The target is a nucleotidyltransferase from Methylobacterium, possibly just one domain of it: METEAAAYCRLFKAALVFTHSREDVEDLWRINAETRRRYDLTEVHVADLVQSVRQHLETLRKREIRGA

The starting binder is a nanobody, with residues counted straight along the chain: QVQLQESGGGLVMTGGSLRLSCAVSGRTFSIFLMAWFRQAPGKEREFVSGMLWIGPVSYSADSVKDRFTISRDKTKNTVYLQMNSLKPEDTAVYYCAALGRSRLALDLRAEYFDYWGQGTQVTVSS

Co-folded model of the target and the binder:
């Protein structure tokens, strides 16, 4: 069975698709800070989210360089 | 901007099944999150199940996650709530709700949702 914390993390990672700039990603993270606290995420959950955010930011950086 | 219309409610016996539909129209490209909420008499509106518009990622409240499934037909802009093993406690007005892309909030509380349908009554008899 998937826990609520795990389900939230899956939803957050999928939502990164809606972010198209560093500012969007930072807004997604900031706006959802209270929600992350409500789900009582473990350090492992948070590390997983942070890694996903870092990977997405790198993708956006590479896309920006190519489109220049 | 976005209009939501629920249908499929009605009277059903305990243990029965029902499928609710939410027809979505208007600026559908602006939708971020779709959800079903319900409100029983004298209670606050509570989250039931939700999904990202682009799918397939979804989440359901613990009280219904083994019995209710949210889904979307991408070709018809219609969101569904399949309700199985219904109980009298599931009796409520069910609402379809949408949160716009400008918000990017993943908070599943009702006050974060921008668009609401008028609701459809589900009554589960013993």

Everything said here about structures and outcomes is computed by a structure prediction model, not measured, and real binding may look different.

We begin in the nanobody's third variable loop, CDR3, with the edit p.Ala110Pro. The variant ranks about level with the starting design, so the start remains the current lead. The model has no trustworthy placement for the starting complex, which leaves no reliable "before" for Ala110. Afterwards, Pro110 makes no lasting contact with the target. Proline stiffens a backbone, but nothing here shows that stiffness helping or hurting.

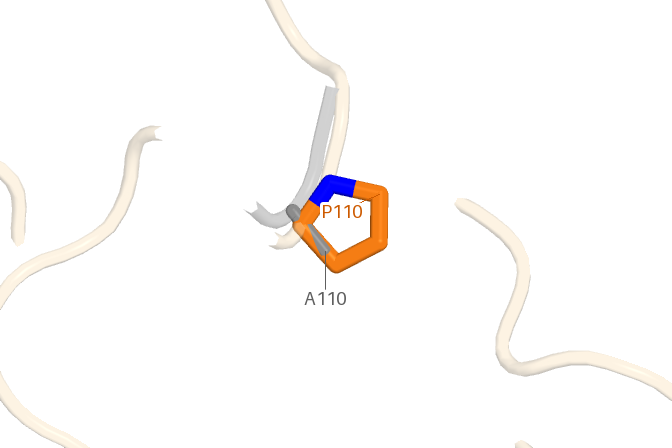
Close-up of p.Ala110Pro, with the old side chain in gray and the new one in orange; target residues would be blue, but none lies close enough to be drawn. In every panel, a dashed line is a polar contact in that particular model; only those that persist from model to model count as bonds in the text.

Now to CDR2, the second variable loop, and p.Ile54Met. The modelled interface neither improves nor deteriorates to speak of, and the current lead stays. Methionine is as greasy as isoleucine but more flexible, so this is a mild swap. With no dependable pose on either side of the edit, the contacts can't tell us what either side chain does.

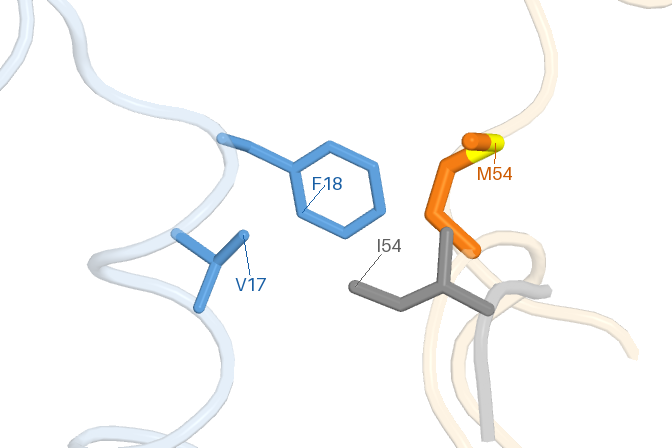
Close-up of p.Ile54Met, with target residues Val17 and Phe18 drawn.

The next variant carries two edits, p.Leu52Phe in CDR2 and p.Leu108Met in CDR3. Together they are computed to be unfavorable, and the starting design is kept. Both swaps trade one hydrophobic side chain for another, phenylalanine being bulkier and methionine more flexible. The pose is uncertain before and after, so we can neither explain the drop nor say which edit causes it.

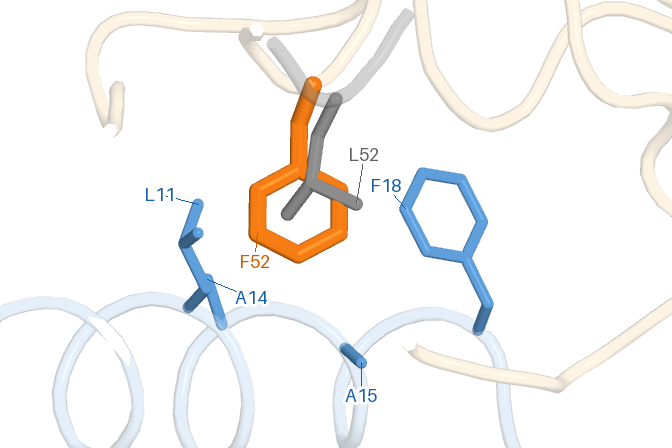
Close-up of p.Leu52Phe, with target residues Leu11, Ala14, Ala15 and Phe18 drawn.

Position 108 again, this time alone: p.Leu108Trp. This variant ranks better and becomes the current lead. Where Leu108 had no dependable placement, Trp108 is now modelled against the target's Leu11. A likely reason is size: tryptophan's broad aromatic surface can cover more of a greasy neighbor than leucine can.

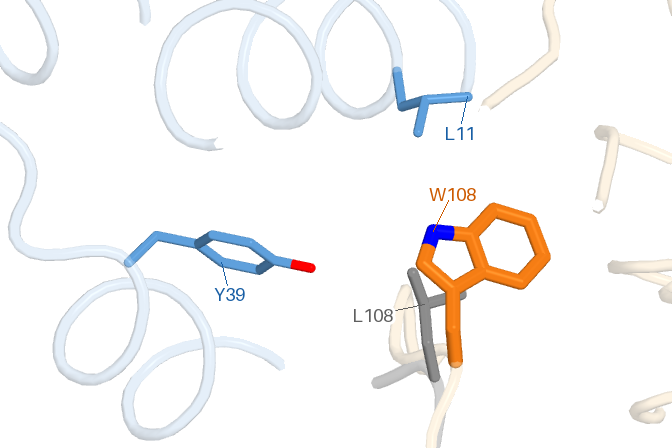
Close-up of p.Leu108Trp, with target residues Leu11 and Tyr39 drawn.

On that new lead we try p.Leu52Pro in CDR2. The modelled interface deteriorates, and the lead with Trp108 stands. In it, Leu52 lies against a hydrophobic patch of the target made of Leu11, Ala14, Ala15 and Phe18. With proline there, the model can no longer place this part of the binder with confidence. Proline is smaller and more rigid, so it probably can't fill the patch as leucine does.

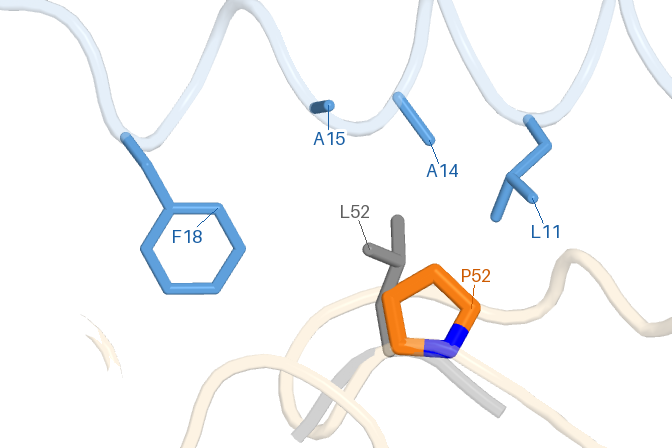
Close-up of p.Leu52Pro, with target residues Leu11, Ala14, Ala15 and Phe18 drawn.

Back in CDR3, the edit is p.Arg109Ser. It is computed to be strongly unfavorable, and the current lead is unchanged. Arg109 forms a salt bridge with the target's Glu34, although it also sits near Arg38, which carries the same positive charge. Serine has no charge to offer Glu34, and the dependable pose disappears. Losing that attraction may well outweigh being rid of the repulsion.

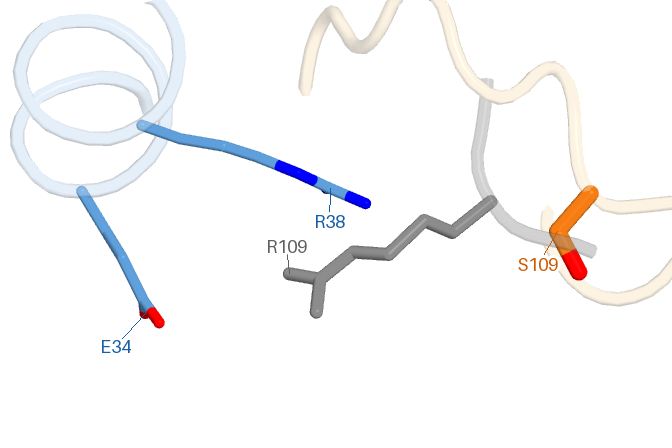
Close-up of p.Arg109Ser, with target residues Glu34 and Arg38 drawn.

Two CDR3 edits come together next: p.Arg101Ser and p.Tyr112Arg. The variant ranks about the same, so the current lead stays. Arg101 had rested against the target's Phe18, and Ser101 keeps no stable contact. Tyr112 had only grazed Glu34, whereas Arg112 forms a salt bridge with it. Elsewhere, the binder's Asp107 loses a hydrogen bond to Thr35, and Trp108 comes away from Leu11. The new charge pairing perhaps offsets these losses, but the two edits can't be separated.

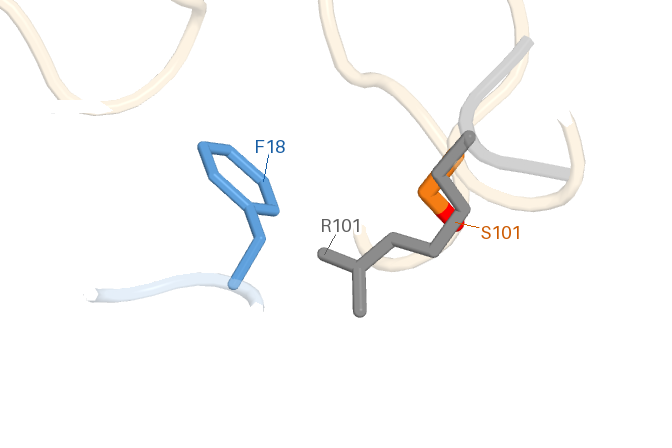
Close-up of p.Arg101Ser, with target residue Phe18 drawn.

Another CDR3 pair follows: p.Arg101Gln with p.Leu106Phe. The modelled interface deteriorates badly, and the lead is retained. Before the change, Leu106 nestles among the target's Tyr8, Leu11, Phe12 and Ala15, while its backbone hydrogen-bonds to Asn32. Arg101 again lies against Phe18. Afterwards neither position has a trustworthy placement. Phenylalanine may be too large for a space that leucine fills, though the pairing leaves the blame undecided.

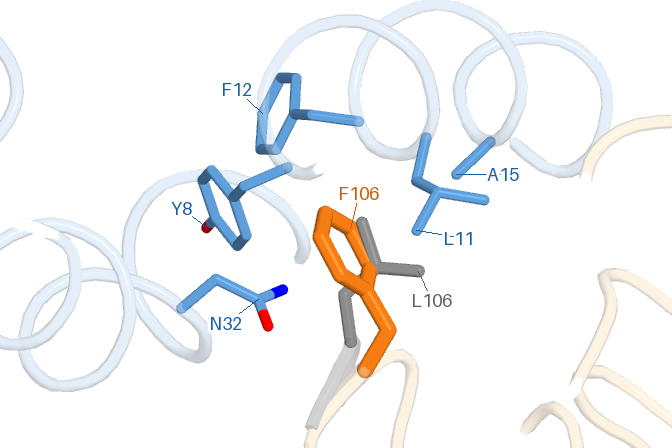
Close-up of p.Leu106Phe, with target residues Tyr8, Leu11, Phe12, Ala15 and Asn32 drawn.

Next door sits p.Asp107Tyr. The model sees little difference overall, and the current lead holds. Asp107 has a hydrogen bond to the target's Thr35 and a salt bridge with Arg38. Tyr107 gives up both and leans on Thr35 instead. Trp108 also loses Leu11, and Arg109 loses its salt bridge with Glu34. With so many polar contacts gone, a level ranking is surprising; the tyrosine's larger contact surface might compensate, but the contacts don't settle it.

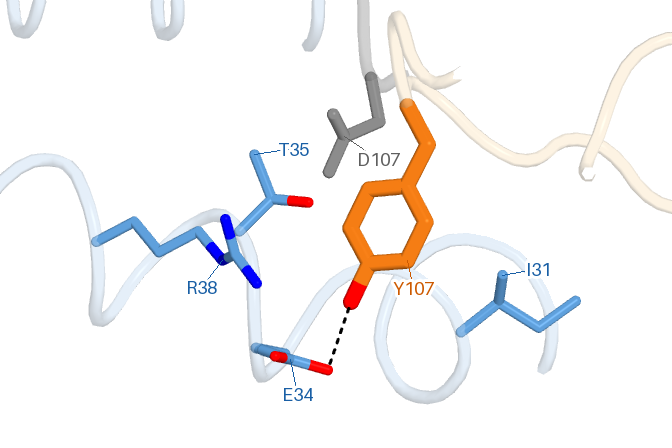
Close-up of p.Asp107Tyr, with target residues Ile31, Glu34, Thr35 and Arg38 drawn.

Still in CDR3, we come to p.Ala105Leu. This variant ranks far better and takes over as the current lead. Ala105 only brushes the target's Ile31 and Asn32, while Leu105 settles properly against Ile31. Asp107 now rests against Thr35 as well, and the binder's Asp62 is no longer close to the like-charged Glu4. There are costs: Trp108 leaves Leu11, and Arg109 gives up its salt bridge with Glu34. The simplest inference is that a longer greasy side chain suits greasy Ile31.

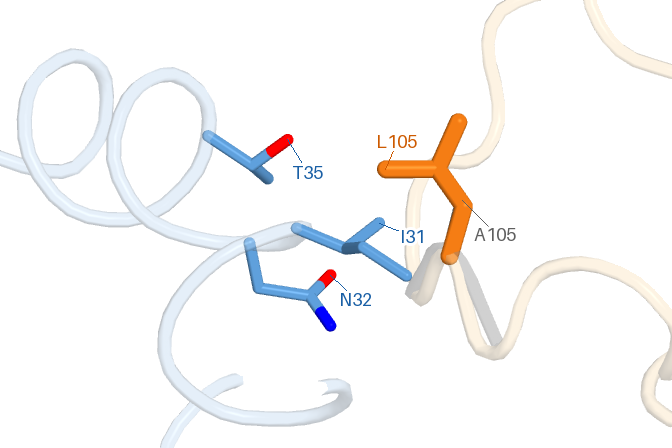
Close-up of p.Ala105Leu, with target residues Ile31, Asn32 and Thr35 drawn.

From this lead, one variant combines p.Phe32Arg in CDR1, the first variable loop, with p.Ser58Asn in CDR2. It ranks far worse, and the lead with Leu105 remains. Phe32 sits against the target's Ala15 and Phe18; Arg32 keeps Phe18 but not Ala15. At position 58 the backbone hydrogen bond to Arg10 survives. Other contacts reshuffle, with Tyr59 leaving Leu11 and Arg101 leaving Phe18. Putting a charge where an aromatic ring met a hydrophobic surface is a plausible culprit, but Asn58 may contribute too.

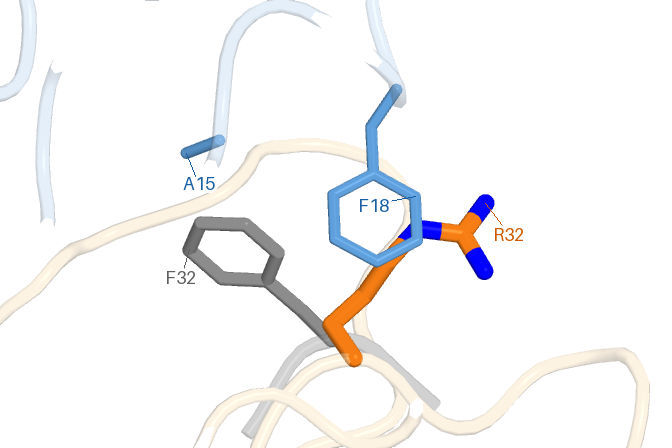
Close-up of p.Phe32Arg, with target residues Ala15 and Phe18 drawn.

The edit p.Arg109Ser now returns on the newer lead. Again it is computed to be heavily unfavorable, and the lead stays. This time Arg109 has no salt bridge to lose: it lies along the target's Arg38 despite their matching charges. Ser109 merely skims Arg38. Leu104 also loses Phe18, even as Leu52 and Trp108 both gain Leu11. The shorter side chain gives up contact surface, which may matter, but so large a drop isn't fully explained by these contacts.

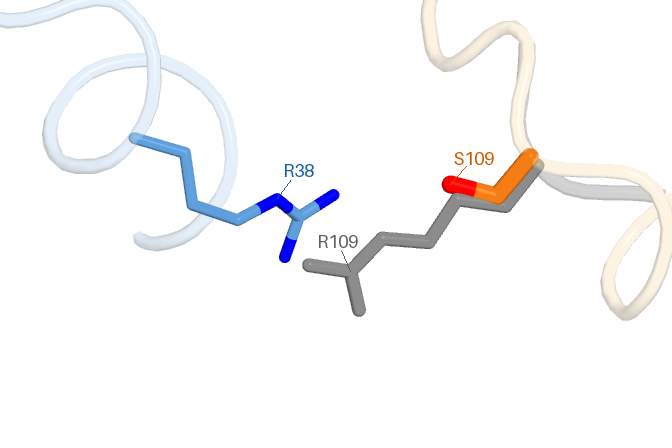
Close-up of p.Arg109Ser on the newer lead, with target residue Arg38 drawn.

Position 58 gets an edit of its own, p.Ser58Arg. The modelled interface deteriorates sharply, so serine is kept. The backbone hydrogen bond to the target's Arg10 is still there, as expected for a bond that doesn't involve the side chain. Leu52 and Trp108 gain Leu11, but Asp107 leaves Thr35 and Arg109 leaves Arg38. A plausible reading is that a side chain much larger than serine is hard to accommodate here.

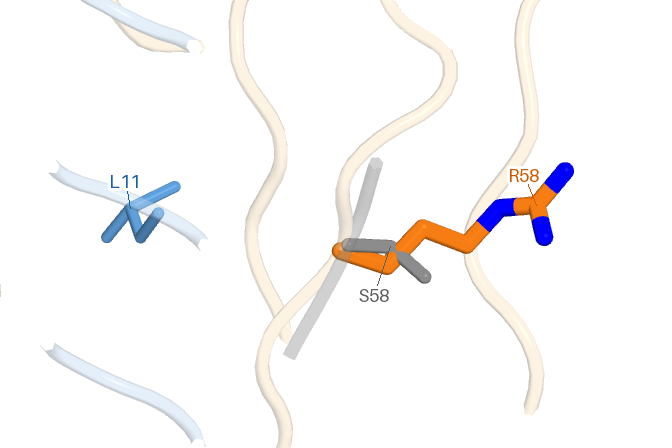
Close-up of p.Ser58Arg, with target residue Leu11 drawn.

Two neighbors change together in p.Leu105Ala and p.Leu106Ile. The result ranks far worse, and both leucines stay in the lead. Ala105 goes back to grazing Ile31 and Asn32. Ile106 keeps everything Leu106 had: Tyr8, Leu11, Phe12 and the backbone hydrogen bond to Asn32. Leu52 and Leu104 both lose Phe18, and Asp107 loses Thr35. Since alanine to leucine at 105 brought a large gain earlier, the reversal probably accounts for much of the loss; what isoleucine adds is unknown.

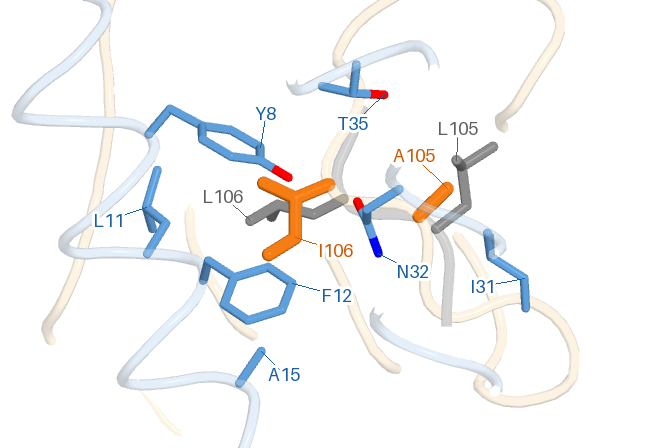
Close-up of p.Leu106Ile and p.Leu105Ala, with target residues Tyr8, Leu11, Phe12, Ala15, Ile31, Asn32 and Thr35 drawn.

What about an aromatic ring there, as in p.Leu105Tyr? It is computed to be very unfavorable, and Leu105 stays in the lead. Yet Tyr105 still lies against Ile31, and Trp108 even regains Leu11. The listed contacts therefore don't explain the fall. Tyrosine is bulkier and more polar than leucine, and either property could be a poor match for this spot.

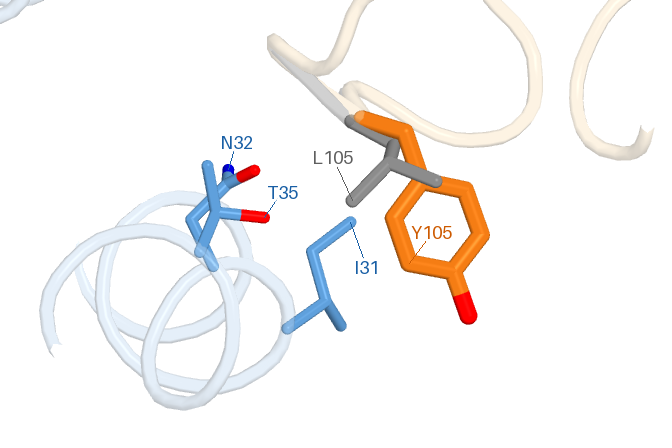
Close-up of p.Leu105Tyr, with target residues Ile31, Asn32 and Thr35 drawn.

The following variant pairs p.Leu52Ile with p.Leu105Trp. Its modelled interface is much poorer, and the current lead is untouched. On paper the contacts look fine: Ile52 keeps Ala14, Ala15 and Phe18 and adds Leu11, Trp105 still meets Ile31, and Trp108 reaches Leu11. Bulk at 105 is a reasonable suspect, given the tyrosine result, but isoleucine at 52 isn't cleared.

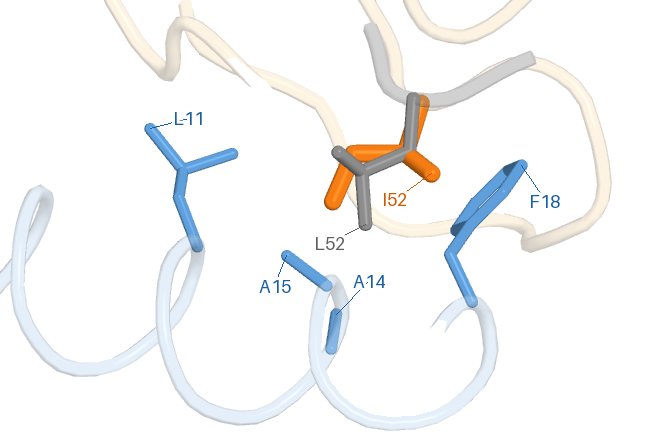
Close-up of p.Leu52Ile, with target residues Leu11, Ala14, Ala15 and Phe18 drawn.

Position 106 is now tested alone with p.Leu106Thr. This ranks far worse, and the lead keeps its leucine. Leu106 had been set among Tyr8, Leu11 and Phe12, with its backbone bonded to Asn32; with Thr106 the model loses a dependable pose altogether. Threonine is smaller and more polar, so it likely makes a weak substitute in such hydrophobic company.

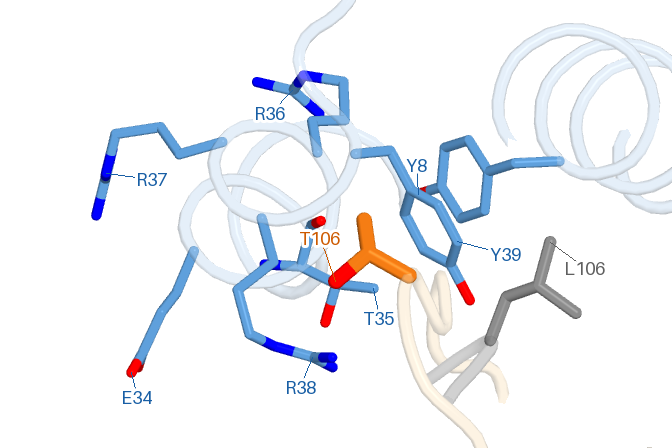
Close-up of p.Leu106Thr, the variant laid onto the earlier design's pose, with target residues Tyr8, Glu34, Thr35, Arg36, Arg37, Arg38 and Tyr39 drawn.

In CDR2, p.Gly55Ala and p.Val57Ala are made together. The pair is computed to be favorable, and this variant becomes the current lead. Gly55 had no stable contact, while Ala55 lightly meets the target's Ala14 and Val17. Val57 had rested against Leu11 and Ala14, which Ala57 only skims. Trp108 gains Leu11. Trimming position 57 may make room for that, but the two edits aren't separated.

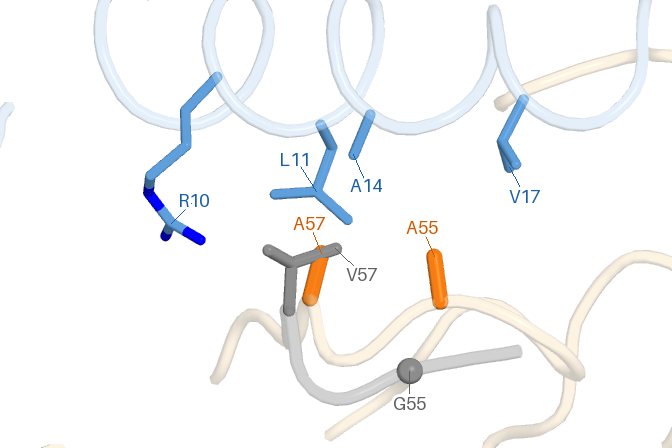
Close-up of p.Val57Ala and p.Gly55Ala, with target residues Arg10, Leu11, Ala14 and Val17 drawn.

That last variant is the overall best, predicted to be far better than the start and now with a confident modelled interface: QVQLQESGGGLVMTGGSLRLSCAVSGRTFSIFLMAWFRQAPGKEREFVSGMLWIAPASYSADSVKDRFTISRDKTKNTVYLQMNSLKPEDTAVYYCAALGRSRLLLDWRAEYFDYWGQGTQVTVSS

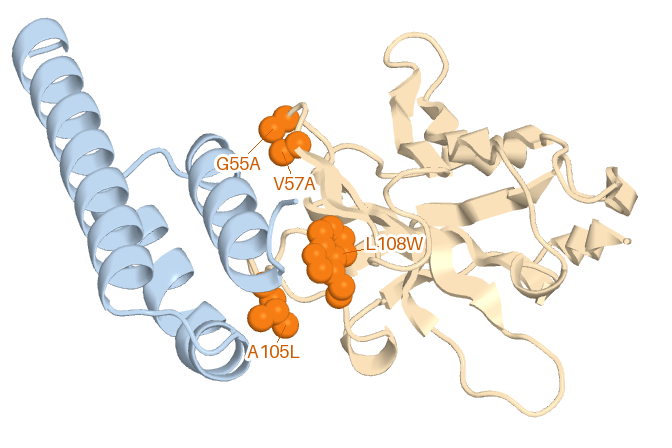
The whole final complex, with the target in pale blue, the binder in pale orange, and the side chains that differ from the start as orange spheres.

So what does this target want, as far as the predictions go? Above all, a greasy surface to meet its own, which runs through Leu11, Ala14, Ala15 and Phe18. Phe32, Leu52 and Ile54 of the binder cover much of it. The predictions favor avoiding proline at 52, and they caution against arginine at 32, though that was tried only alongside another edit.

CDR3 carries the clearest lessons. Position 105 favors leucine, with alanine too small and tyrosine apparently unsuitable despite touching Ile31. Position 106 also favors leucine; threonine fares badly alone, and phenylalanine does so in company. Tryptophan at 108 beats the original leucine, though its contact with Leu11 comes and goes between leads. Arginine at 109 looks worth keeping, since serine fails on two different leads, even if the contacts don't fully say why.

Polar contacts finish the edges: Tyr59 with Glu4, Lys65 with the backbone of Glu2, and Asp107 with Thr35 and Arg38. Asp107 may be negotiable, as tyrosine ranked level on an earlier lead. At 58, keep serine and avoid arginine; the backbone does the bonding to Arg10. Small alanines at 55 and 57 are favored as a pair, with their separate shares unknown.